A Nanobody Against a WG Repeat-Containing Protein: A Case Study in Molecular Recognition

The target is a WG repeat-containing protein from Acinetobacter, shown here as a sequence that may be only one of its domains, and the binder is a nanobody; each chain is numbered sequentially from its first residue.

Target: MKRTEIFNNFQCPFINGIFLHNGEIFVLDYRNKDNATVDIVRKLNFFDDKVKKADLIDFDYMGQISYADYQIRYGEGSFGGDGVVGLFLKNELVWFLFLENSNPFCKAIIKDHIVFVQSTNGVIFSIPIDNPQLLQVVKNPDFL

Starting binder: EVQLVESGGGLVQAGGSLRLSCVASGIIISDHIMAWYRQPPGNERDWVATIYSDIEIYADSVKGRFTVSRDNAKNTLYLQMNSLEPEDTATYYCWDQAYVIWGQGTLVTVSS

Here is the predicted structure of the unmutated complex.
């Protein structure tokens, strides 16, 4: 029903995407074939009928890190093939990522206002704190 | 060797304009998210603008004054800065988000 209540109950709409505090949702296409890529395919609003009709899925946070007043909480969806990460400011969710087929996120760091989260299959995503829709797979083999 | 090299910085009076360039070598940046950041003296590095494909996003403080662009044939990122103000004084850095590398920076000083 209410956006904050859904996420506070460790659920999210079954939509592959980034959910912003303002109700915007960026729908993502993640492809992990040969070279992993993530692209925005469209934008929705939380009140759209398509979002209202979406099933809810359960997720679990499995770890967290802190950076000033921010907290990054990361983990997995209920089926174990999906990753989640939420950015919190003073314990209020600012944005949330559900990434289908990413594998669970198991490690995170924050550097220069960019969140780096790693899935269990080794793929690393860079996510700017202020514009999380600009997430990108890290391609530098020497980065870690 | 992978490098980003910024140029075009300098001293300019308030109200003036500068165009910064960032030439990439050792990688092709055409499908990367690229950004400009700046570090004012004695402060943290601040995000300025990002370009990805044909999408441009700007920090509120530079909207309408700065334009980010890219020339894929030259593997080069640009920042056109107009109506410069003293608070724009900073070292400007080019950032490749996909490769997670910074350039060396180019200093912009805006005098009142």
């Amino acid at each position: 029903m209410k956006r904050t209540e859904i996420f506070n109950n460790f659920q999210c709409p079954f939509i592959n995407g980034i959910f912003l505090h303002n109700g915007e949702i960026f729908v993502l296409d993640y492809r992990n074939k040969d070279n992993a890529t993530v692209d925005i395919v469209r934008k929705l609003n939380f009140f759209d009928d398509k979002v209202k009709k979406a099933d809810l899925i359960d997720f679990d946070y499995m770890g967290q890190i802190s950076y000033a007043d921010y907290q990054i909480r990361y983990g997995e969806g209920s089926f174990g093939g999906d990753g989640v990460v939420g950015l919190f400011l003073k314990n209020e969710l600012v944005w949330f990522l559900f990434l289908e087929n990413s594998n669970p996120f198991c490690k995170a760091i924050i550097k220069d206002h960019i969140v780096f989260v790693q899935s269990t299959n080794g793929v690393i995503f860079s996510i700017p704190i202020d514009n999380p829709q600009l997430l990108q797979v890290v391609k530098n083999p020497d980065f870690l | 060797e992978v490098q980003l090299v910024e140029s075009g910085g300098g001293l300019v009076q308030a109200g003036g304009s500068l165009r910064l360039s960032c030439v990439a070598s050792g990688i092709i940046i055409s499908d990367h998210i690229m950004a400009w950041y700046r570090q004012p003296p004695g402060n943290e590095r601040d995000w300025v603008a990002t370009i990805y494909s044909d999408i441009e996003i700007y920090a509120d403080s530079v909207k309408g004054r700065f334009t980010v662009s890219r020339d894929n044939a030259k593997n080069t990122l640009y920042l056109q800065m107009n109506s410069l103000e003293p608070e724009d004084t900073a070292t400007y850095y080019c950032w490749d988000q996909a490769y997670v590398i910074w350039g060396q920076g180019t200093l912009v000083t805006v005098s009142s």

The structures and binding effects described here are plausible, but all of them are computed and none has been measured.

Round 1. The D31Y variant was set against the starting binder, the first current lead, and its predicted binding to the target was far inferior. The lead was kept. Asp31 sits in CDR1, where its negative side chain formed a salt bridge with the target's positively charged Lys139. The model could not place Tyr31 reliably, so its new contacts cannot be read. Tyrosine is neutral and cannot replace a salt bridge, which may account for part of the loss.

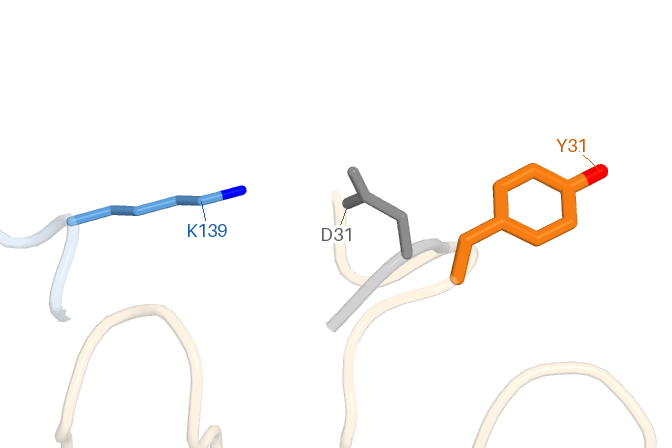
D31Y in close-up, with the old side chain in gray, the new one in orange and the target's Lys139 in blue. Dashes in these pictures mark polar contacts in a single prediction; the description keeps to bonds found in a majority of the models.

Round 2. The next binder carried Q97S, and it was predicted to underperform the current lead by a wide margin, so the lead did not change. Gln97 lies in CDR3. Its side chain hydrogen-bonded to the target's Ser126, both to the side chain and to the backbone, and to the backbone of Leu134, while also resting against Ser126, Pro128 and Gln136. No trustworthy position was found for Ser97. Serine is polar too, but much shorter, and probably could not reach the same set of partners.

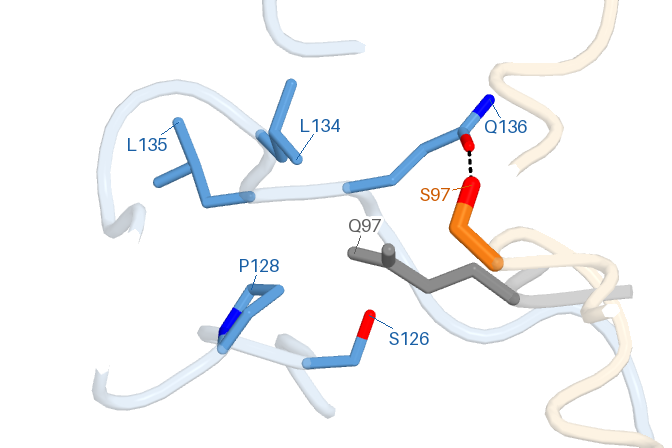
Q97S in close-up, with the target's Ser126, Pro128, Leu134, Leu135 and Gln136.

Round 3. After Y99S, the predicted affinity for the target was far lower, and the mutation was dropped. Tyr99, also in CDR3, laid its side chain against the target's Lys139, Asn140 and Pro141, while its backbone hydrogen-bonded to Asn140. Serine has no aromatic ring, and the model gave no dependable placement for it. The likely cost was the broad ring surface that had covered this stretch of the target.

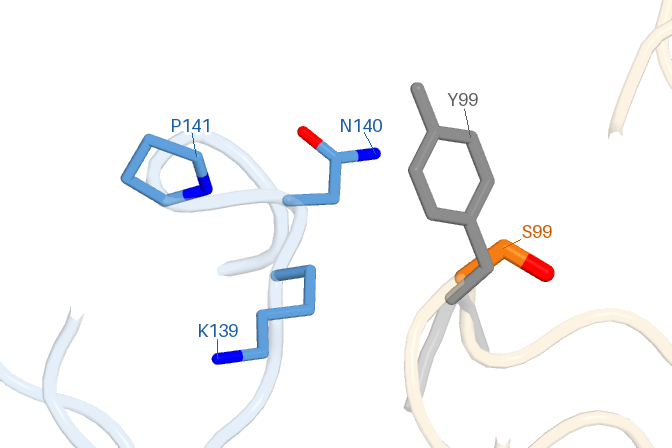
Y99S in close-up, with the target's Lys139, Asn140 and Pro141.

Round 4. The I29V change seemed to help: predicted binding was better, and the variant became the current lead. Residue 29 is in CDR1 and had no lasting contact with the target either before or after the change, which merely trims a nonpolar side chain slightly. The differences appeared elsewhere. The binder's Trp47 now packed against the target's Asp130, and its Trp102 against Ile114. In exchange, the binder lost the Asp31 salt bridge with Lys139, the backbone hydrogen bond from Ile33 to Gln136, and the hydrogen bond from Tyr52 to Asp39. This mixed balance does not clearly explain the gain.

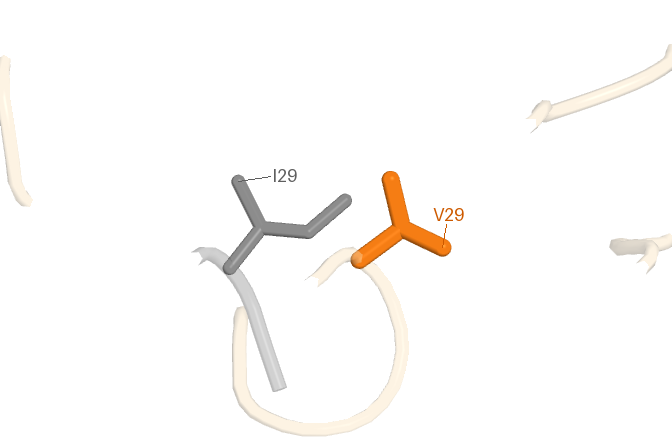
I29V in close-up, where no target residue lies close enough to be drawn.

Round 5. Introducing E56L into the binder decreased its predicted affinity for the target, and the current lead, with Val29, stayed in place. Residue 56 belongs to CDR2. Neither the original glutamate nor the new leucine kept a steady contact with the target, and no contact changed elsewhere. The mutation exchanges a charged side chain for a nonpolar one, but nothing at the interface shows why that should weaken binding.

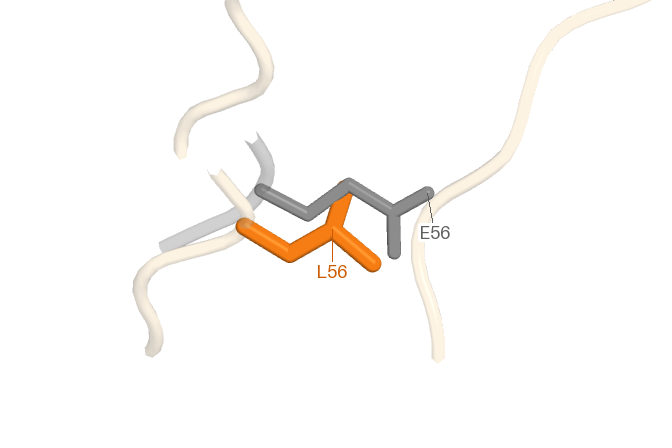
E56L in close-up, where no target residue lies close enough to be drawn.

Round 6. The variant carrying M34L + E56L was set against the current lead, and its predicted binding was superior. Both mutations were carried forward. Residue 34 is in CDR1 and residue 56 in CDR2, and neither touched the target steadily before or after. The one new contact came from the binder's Ile57, which now packed on the target's Asn131. Since E56L alone had been predicted to weaken binding, the gain depended on having M34L beside it. M34L was not tried by itself, so its separate effect is unknown.

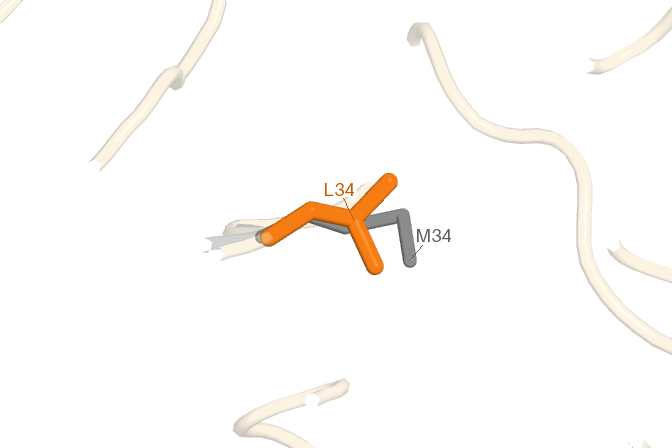
M34L in close-up, where no target residue lies close enough to be drawn.

Round 7. The binder was next given I33F + Y99W, and this version was predicted to fall far short of the current lead, which was retained. In CDR1, Ile33 packed on the target's Leu134 and Gln136; in CDR3, Tyr99 packed on Lys139. Both replacements are bulkier, and neither could be placed with confidence. Crowding is a reasonable suspicion, but the two mutations arrived together, so the loss cannot be assigned to either one.

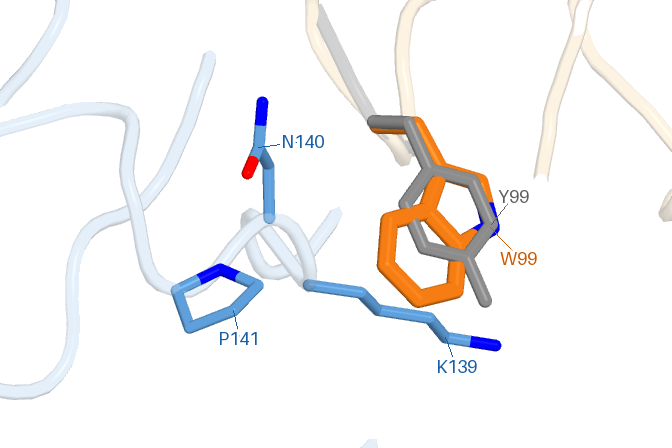
Y99W in close-up, with the target's Lys139, Asn140 and Pro141.

Round 8. After I33T, the predicted affinity for the target was about the same, and the current lead kept its isoleucine. In CDR1, Ile33 had packed its nonpolar side chain against the target's Leu134 and Gln136. Thr33 gave up that packing and formed a hydrogen bond to Gln136 instead. One kind of contact probably made up for the other, since Gln136 is polar and Leu134 is not.

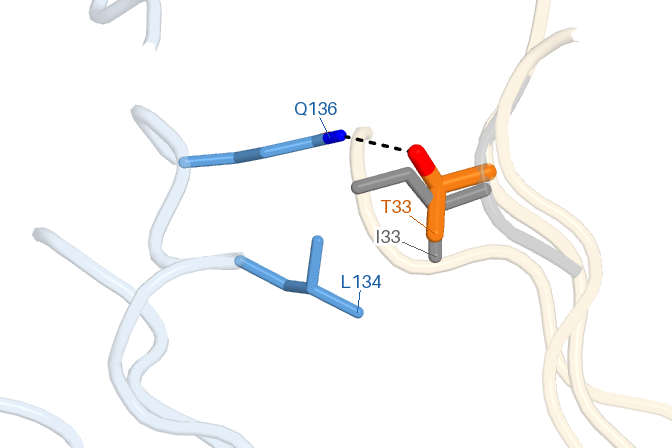
I33T in close-up, with the target's Leu134 and Gln136.

Round 9. The I57H change seemed to hurt, and badly: predicted binding was far worse, and the current lead was unchanged. Ile57, in CDR2, packed on the target's Asn131. His57 had no reliable position in the model, so whether it kept that neighbor is unknown. Histidine brings a polar ring where there had been a compact, purely nonpolar side chain, and this may be why it suited the site poorly.

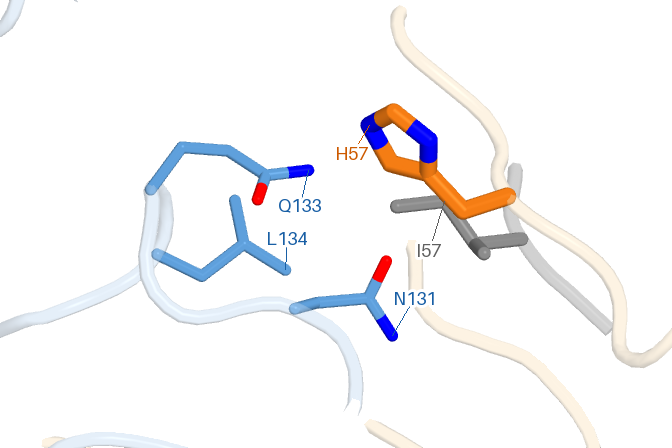
I57H in close-up, with the target's Asn131, Gln133 and Leu134.

Round 10. Introducing Y52F into the binder greatly decreased its predicted affinity for the target, and the mutation was not kept. Tyr52 is in CDR2 and had only a marginal contact with the target's Leu134; Phe52 had no steady contact at all. The mutation removes a single hydroxyl group and leaves the aromatic ring. So small a change in contact does not explain so large a predicted loss.

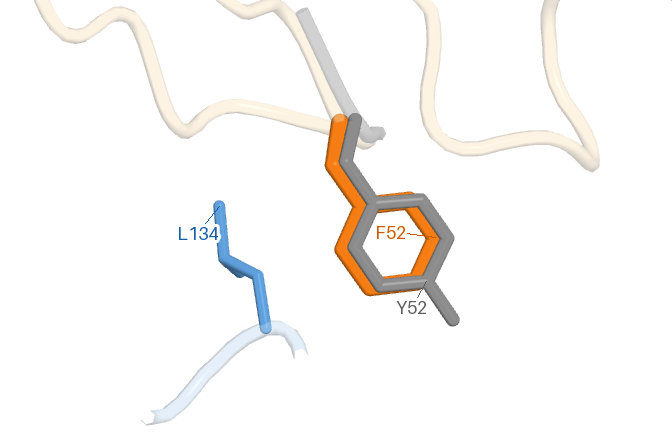
Y52F in close-up, with the target's Leu134.

Round 11. The variant with I33H + Q97I was set against the current lead, and its predicted binding was far inferior, so the lead stood. Ile33, in CDR1, packed on the target's Leu134 and Gln136. Gln97, in CDR3, hydrogen-bonded to Ser126 and to the backbone of Ser126 and Leu134, and packed on Pro128 and Gln136. Neither new side chain was placed dependably. Isoleucine cannot form side-chain hydrogen bonds, so Q97I probably contributed to the loss, but this pairing cannot separate its effect from that of I33H.

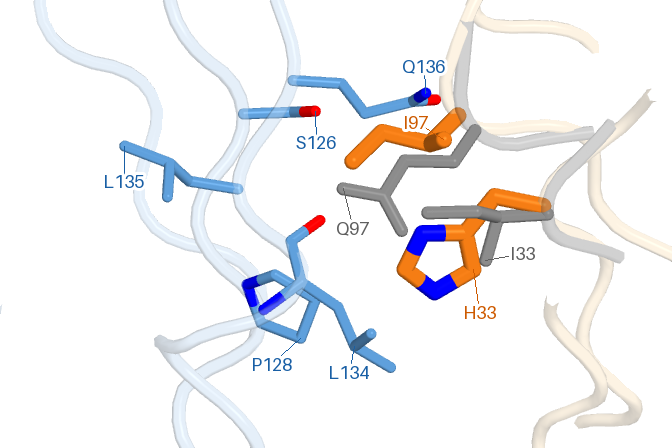
Q97I and I33H, laid onto the earlier design's pose, with the target's Ser126, Pro128, Leu134, Leu135 and Gln136.

Round 12. With I57L, the binder was predicted to outperform the current lead by a wide margin, and it became the new lead. In CDR2, Leu57 packed on the target's Asn131 just as Ile57 had. The two side chains are equally large and equally nonpolar, differing only in where they branch. The visible gain was in the framework, where the binder's Asp46 now hydrogen-bonded to the target's His113. That bond may be part of the improvement, though it is unlikely to be a full account.

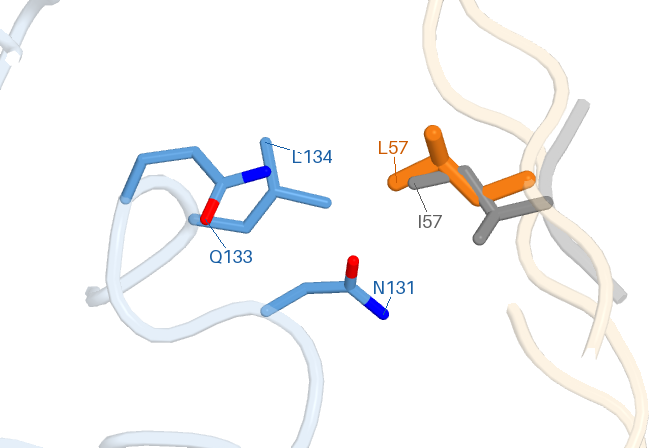
I57L in close-up, with the target's Asn131, Gln133 and Leu134.

Round 13. After L57F, the predicted affinity for the target was lower, and Leu57 was retained. Phe57 still packed on the target's Asn131 and added Leu134, and the binder's Tyr52 also came to pack on Leu134. Against these gains, the hydrogen bond between the binder's Asp46 and the target's His113 disappeared. Losing it may have outweighed the extra nonpolar contact; in any case, more contact at this position did not mean better predicted binding.

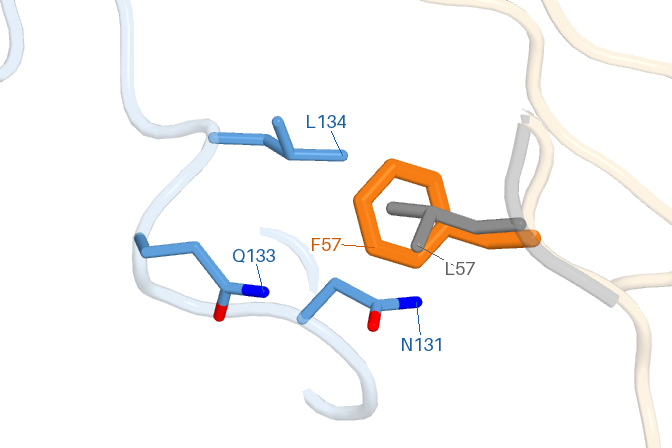
L57F in close-up, with the target's Asn131, Gln133 and Leu134.

Round 14. The T50R change seemed to hurt severely, with predicted binding far worse, and the current lead remained. Thr50, in CDR2, had only a slight contact with the target's Leu134. Arg50 packed on both Pro128 and Leu134, and the binder's Tyr37 gained a hydrogen bond to the backbone of Asp112. Yet three framework contacts were lost: Tyr37 packing on Ile114, Glu44 on Tyr67, and Arg45 on Asp112. The long, charged arginine probably cost more by disturbing its surroundings than it earned.

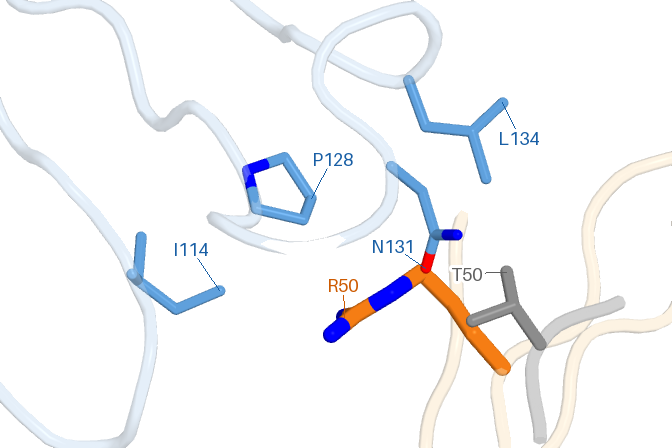
T50R in close-up, with the target's Ile114, Pro128, Asn131 and Leu134.

Round 15. Introducing Y52F into the current lead, which now had Leu57, again greatly decreased its predicted affinity for the target, and Tyr52 was kept. In CDR2, tyrosine and phenylalanine alike made no more than a glancing contact with the target's Leu134. The recorded difference lay in the framework, where the binder's Asp46 lost its hydrogen bond to the target's His113. That may contribute here, but the bond was absent before the same mutation in round 10, so it cannot explain both results.

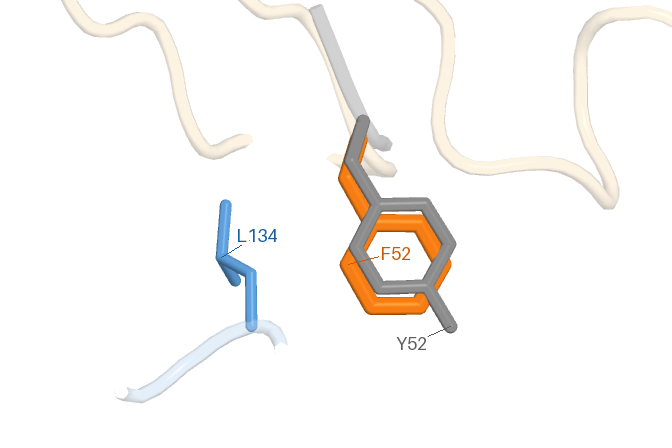
Y52F in close-up on the later lead, with the target's Leu134.

Round 16. The variant carrying L57Q + I101F was set against the current lead, and its predicted binding was far inferior. Neither mutation was kept. Leu57, in CDR2, packed on the target's Asn131, while Ile101, in CDR3, only grazed Asn140. Both new side chains lacked a dependable position. Glutamine would put a polar group where leucine had been nonpolar, a plausible handicap, but the share due to I101F is unknown.

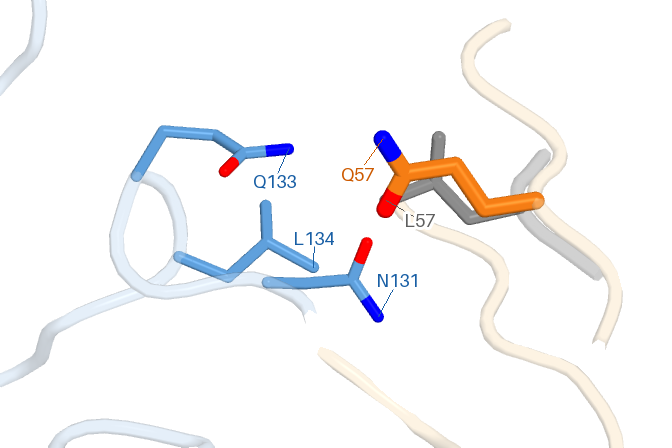
L57Q in close-up, with the target's Asn131, Gln133 and Leu134.

Round 17. The last binder carried Q97E, and it was predicted to underperform the current lead by a wide margin, so the lead was unchanged. Gln97, in CDR3, still held its hydrogen bonds to the target's Ser126 and to the backbone of Ser126 and Leu134, and packed on Pro128 and Gln136. Glu97 could not be placed with confidence. Glutamate is almost the same size as glutamine, so its negative charge is the likeliest reason for the loss.

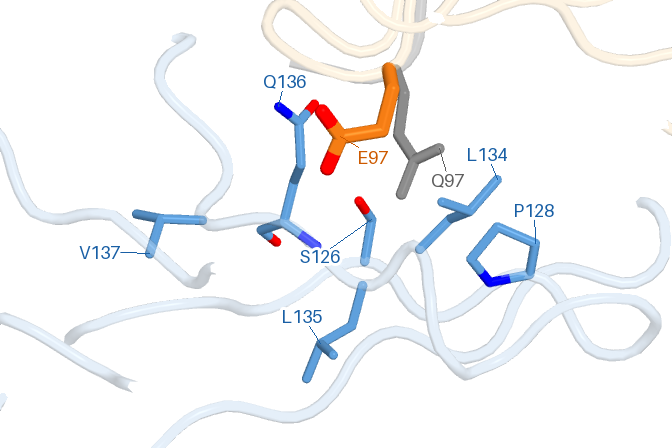
Q97E, laid onto the earlier design's pose, with the target's Ser126, Pro128, Leu134, Leu135, Gln136 and Val137.

The best design overall was the lead from round 12, which carries I29V + M34L + E56L + I57L and is predicted to bind far better than the starting binder.

Final binder: EVQLVESGGGLVQAGGSLRLSCVASGIIVSDHILAWYRQPPGNERDWVATIYSDILLYADSVKGRFTVSRDNAKNTLYLQMNSLEPEDTATYYCWDQAYVIWGQGTLVTVSS

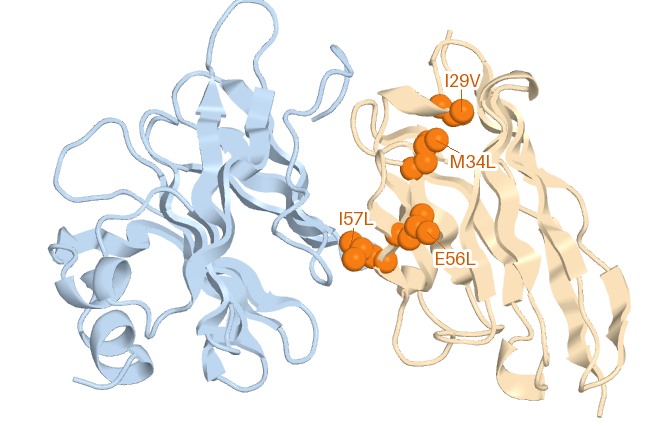
The whole final complex, with the target in pale blue, the binder in pale orange and the side chains that differ from the start as orange spheres.

What this target wants from a binder, as far as these predictions go, is first a well-fitted CDR3. Position 97 favors glutamine, an uncharged side chain long enough to hydrogen-bond around the target's Ser126 and Leu134. Serine and glutamate each did far worse there, and isoleucine failed in company with I33H. Position 99 favors tyrosine against Lys139 and Asn140; serine was far worse, and tryptophan was tried only alongside I33F. Nearby, Val100 packs on Phe116, Val138 and Phe143, a nonpolar pocket that probably calls for a nonpolar side chain, though no round tested it.

In CDR2, position 57 favors leucine against Asn131. Isoleucine, phenylalanine and histidine were all predicted to be weaker, and glutamine failed together with I101F. Position 50 favors a small threonine over a long, charged arginine, and position 52 favors tyrosine over phenylalanine for reasons the contacts leave open. In CDR1, position 33 accepts isoleucine or threonine about equally. Aspartate is favored over tyrosine at position 31, although its salt bridge with Lys139 was gone from the later leads.

The framework contributes as well. Trp47 packs on Asp130 and Asn131, Trp102 on Asp112 and Ile114, and Arg45 pairs its positive charge with Asp112. Asp46 hydrogen-bonds to His113 but lies near the like-charged Asp130. None of these was mutated, so their importance is inferred from contacts alone. Finally, I29V, and M34L with E56L, improved the predictions without touching the target, while E56L alone did not. The predictions therefore favor keeping the main contacts intact, avoiding misplaced charge or bulk, and testing paired mutations separately.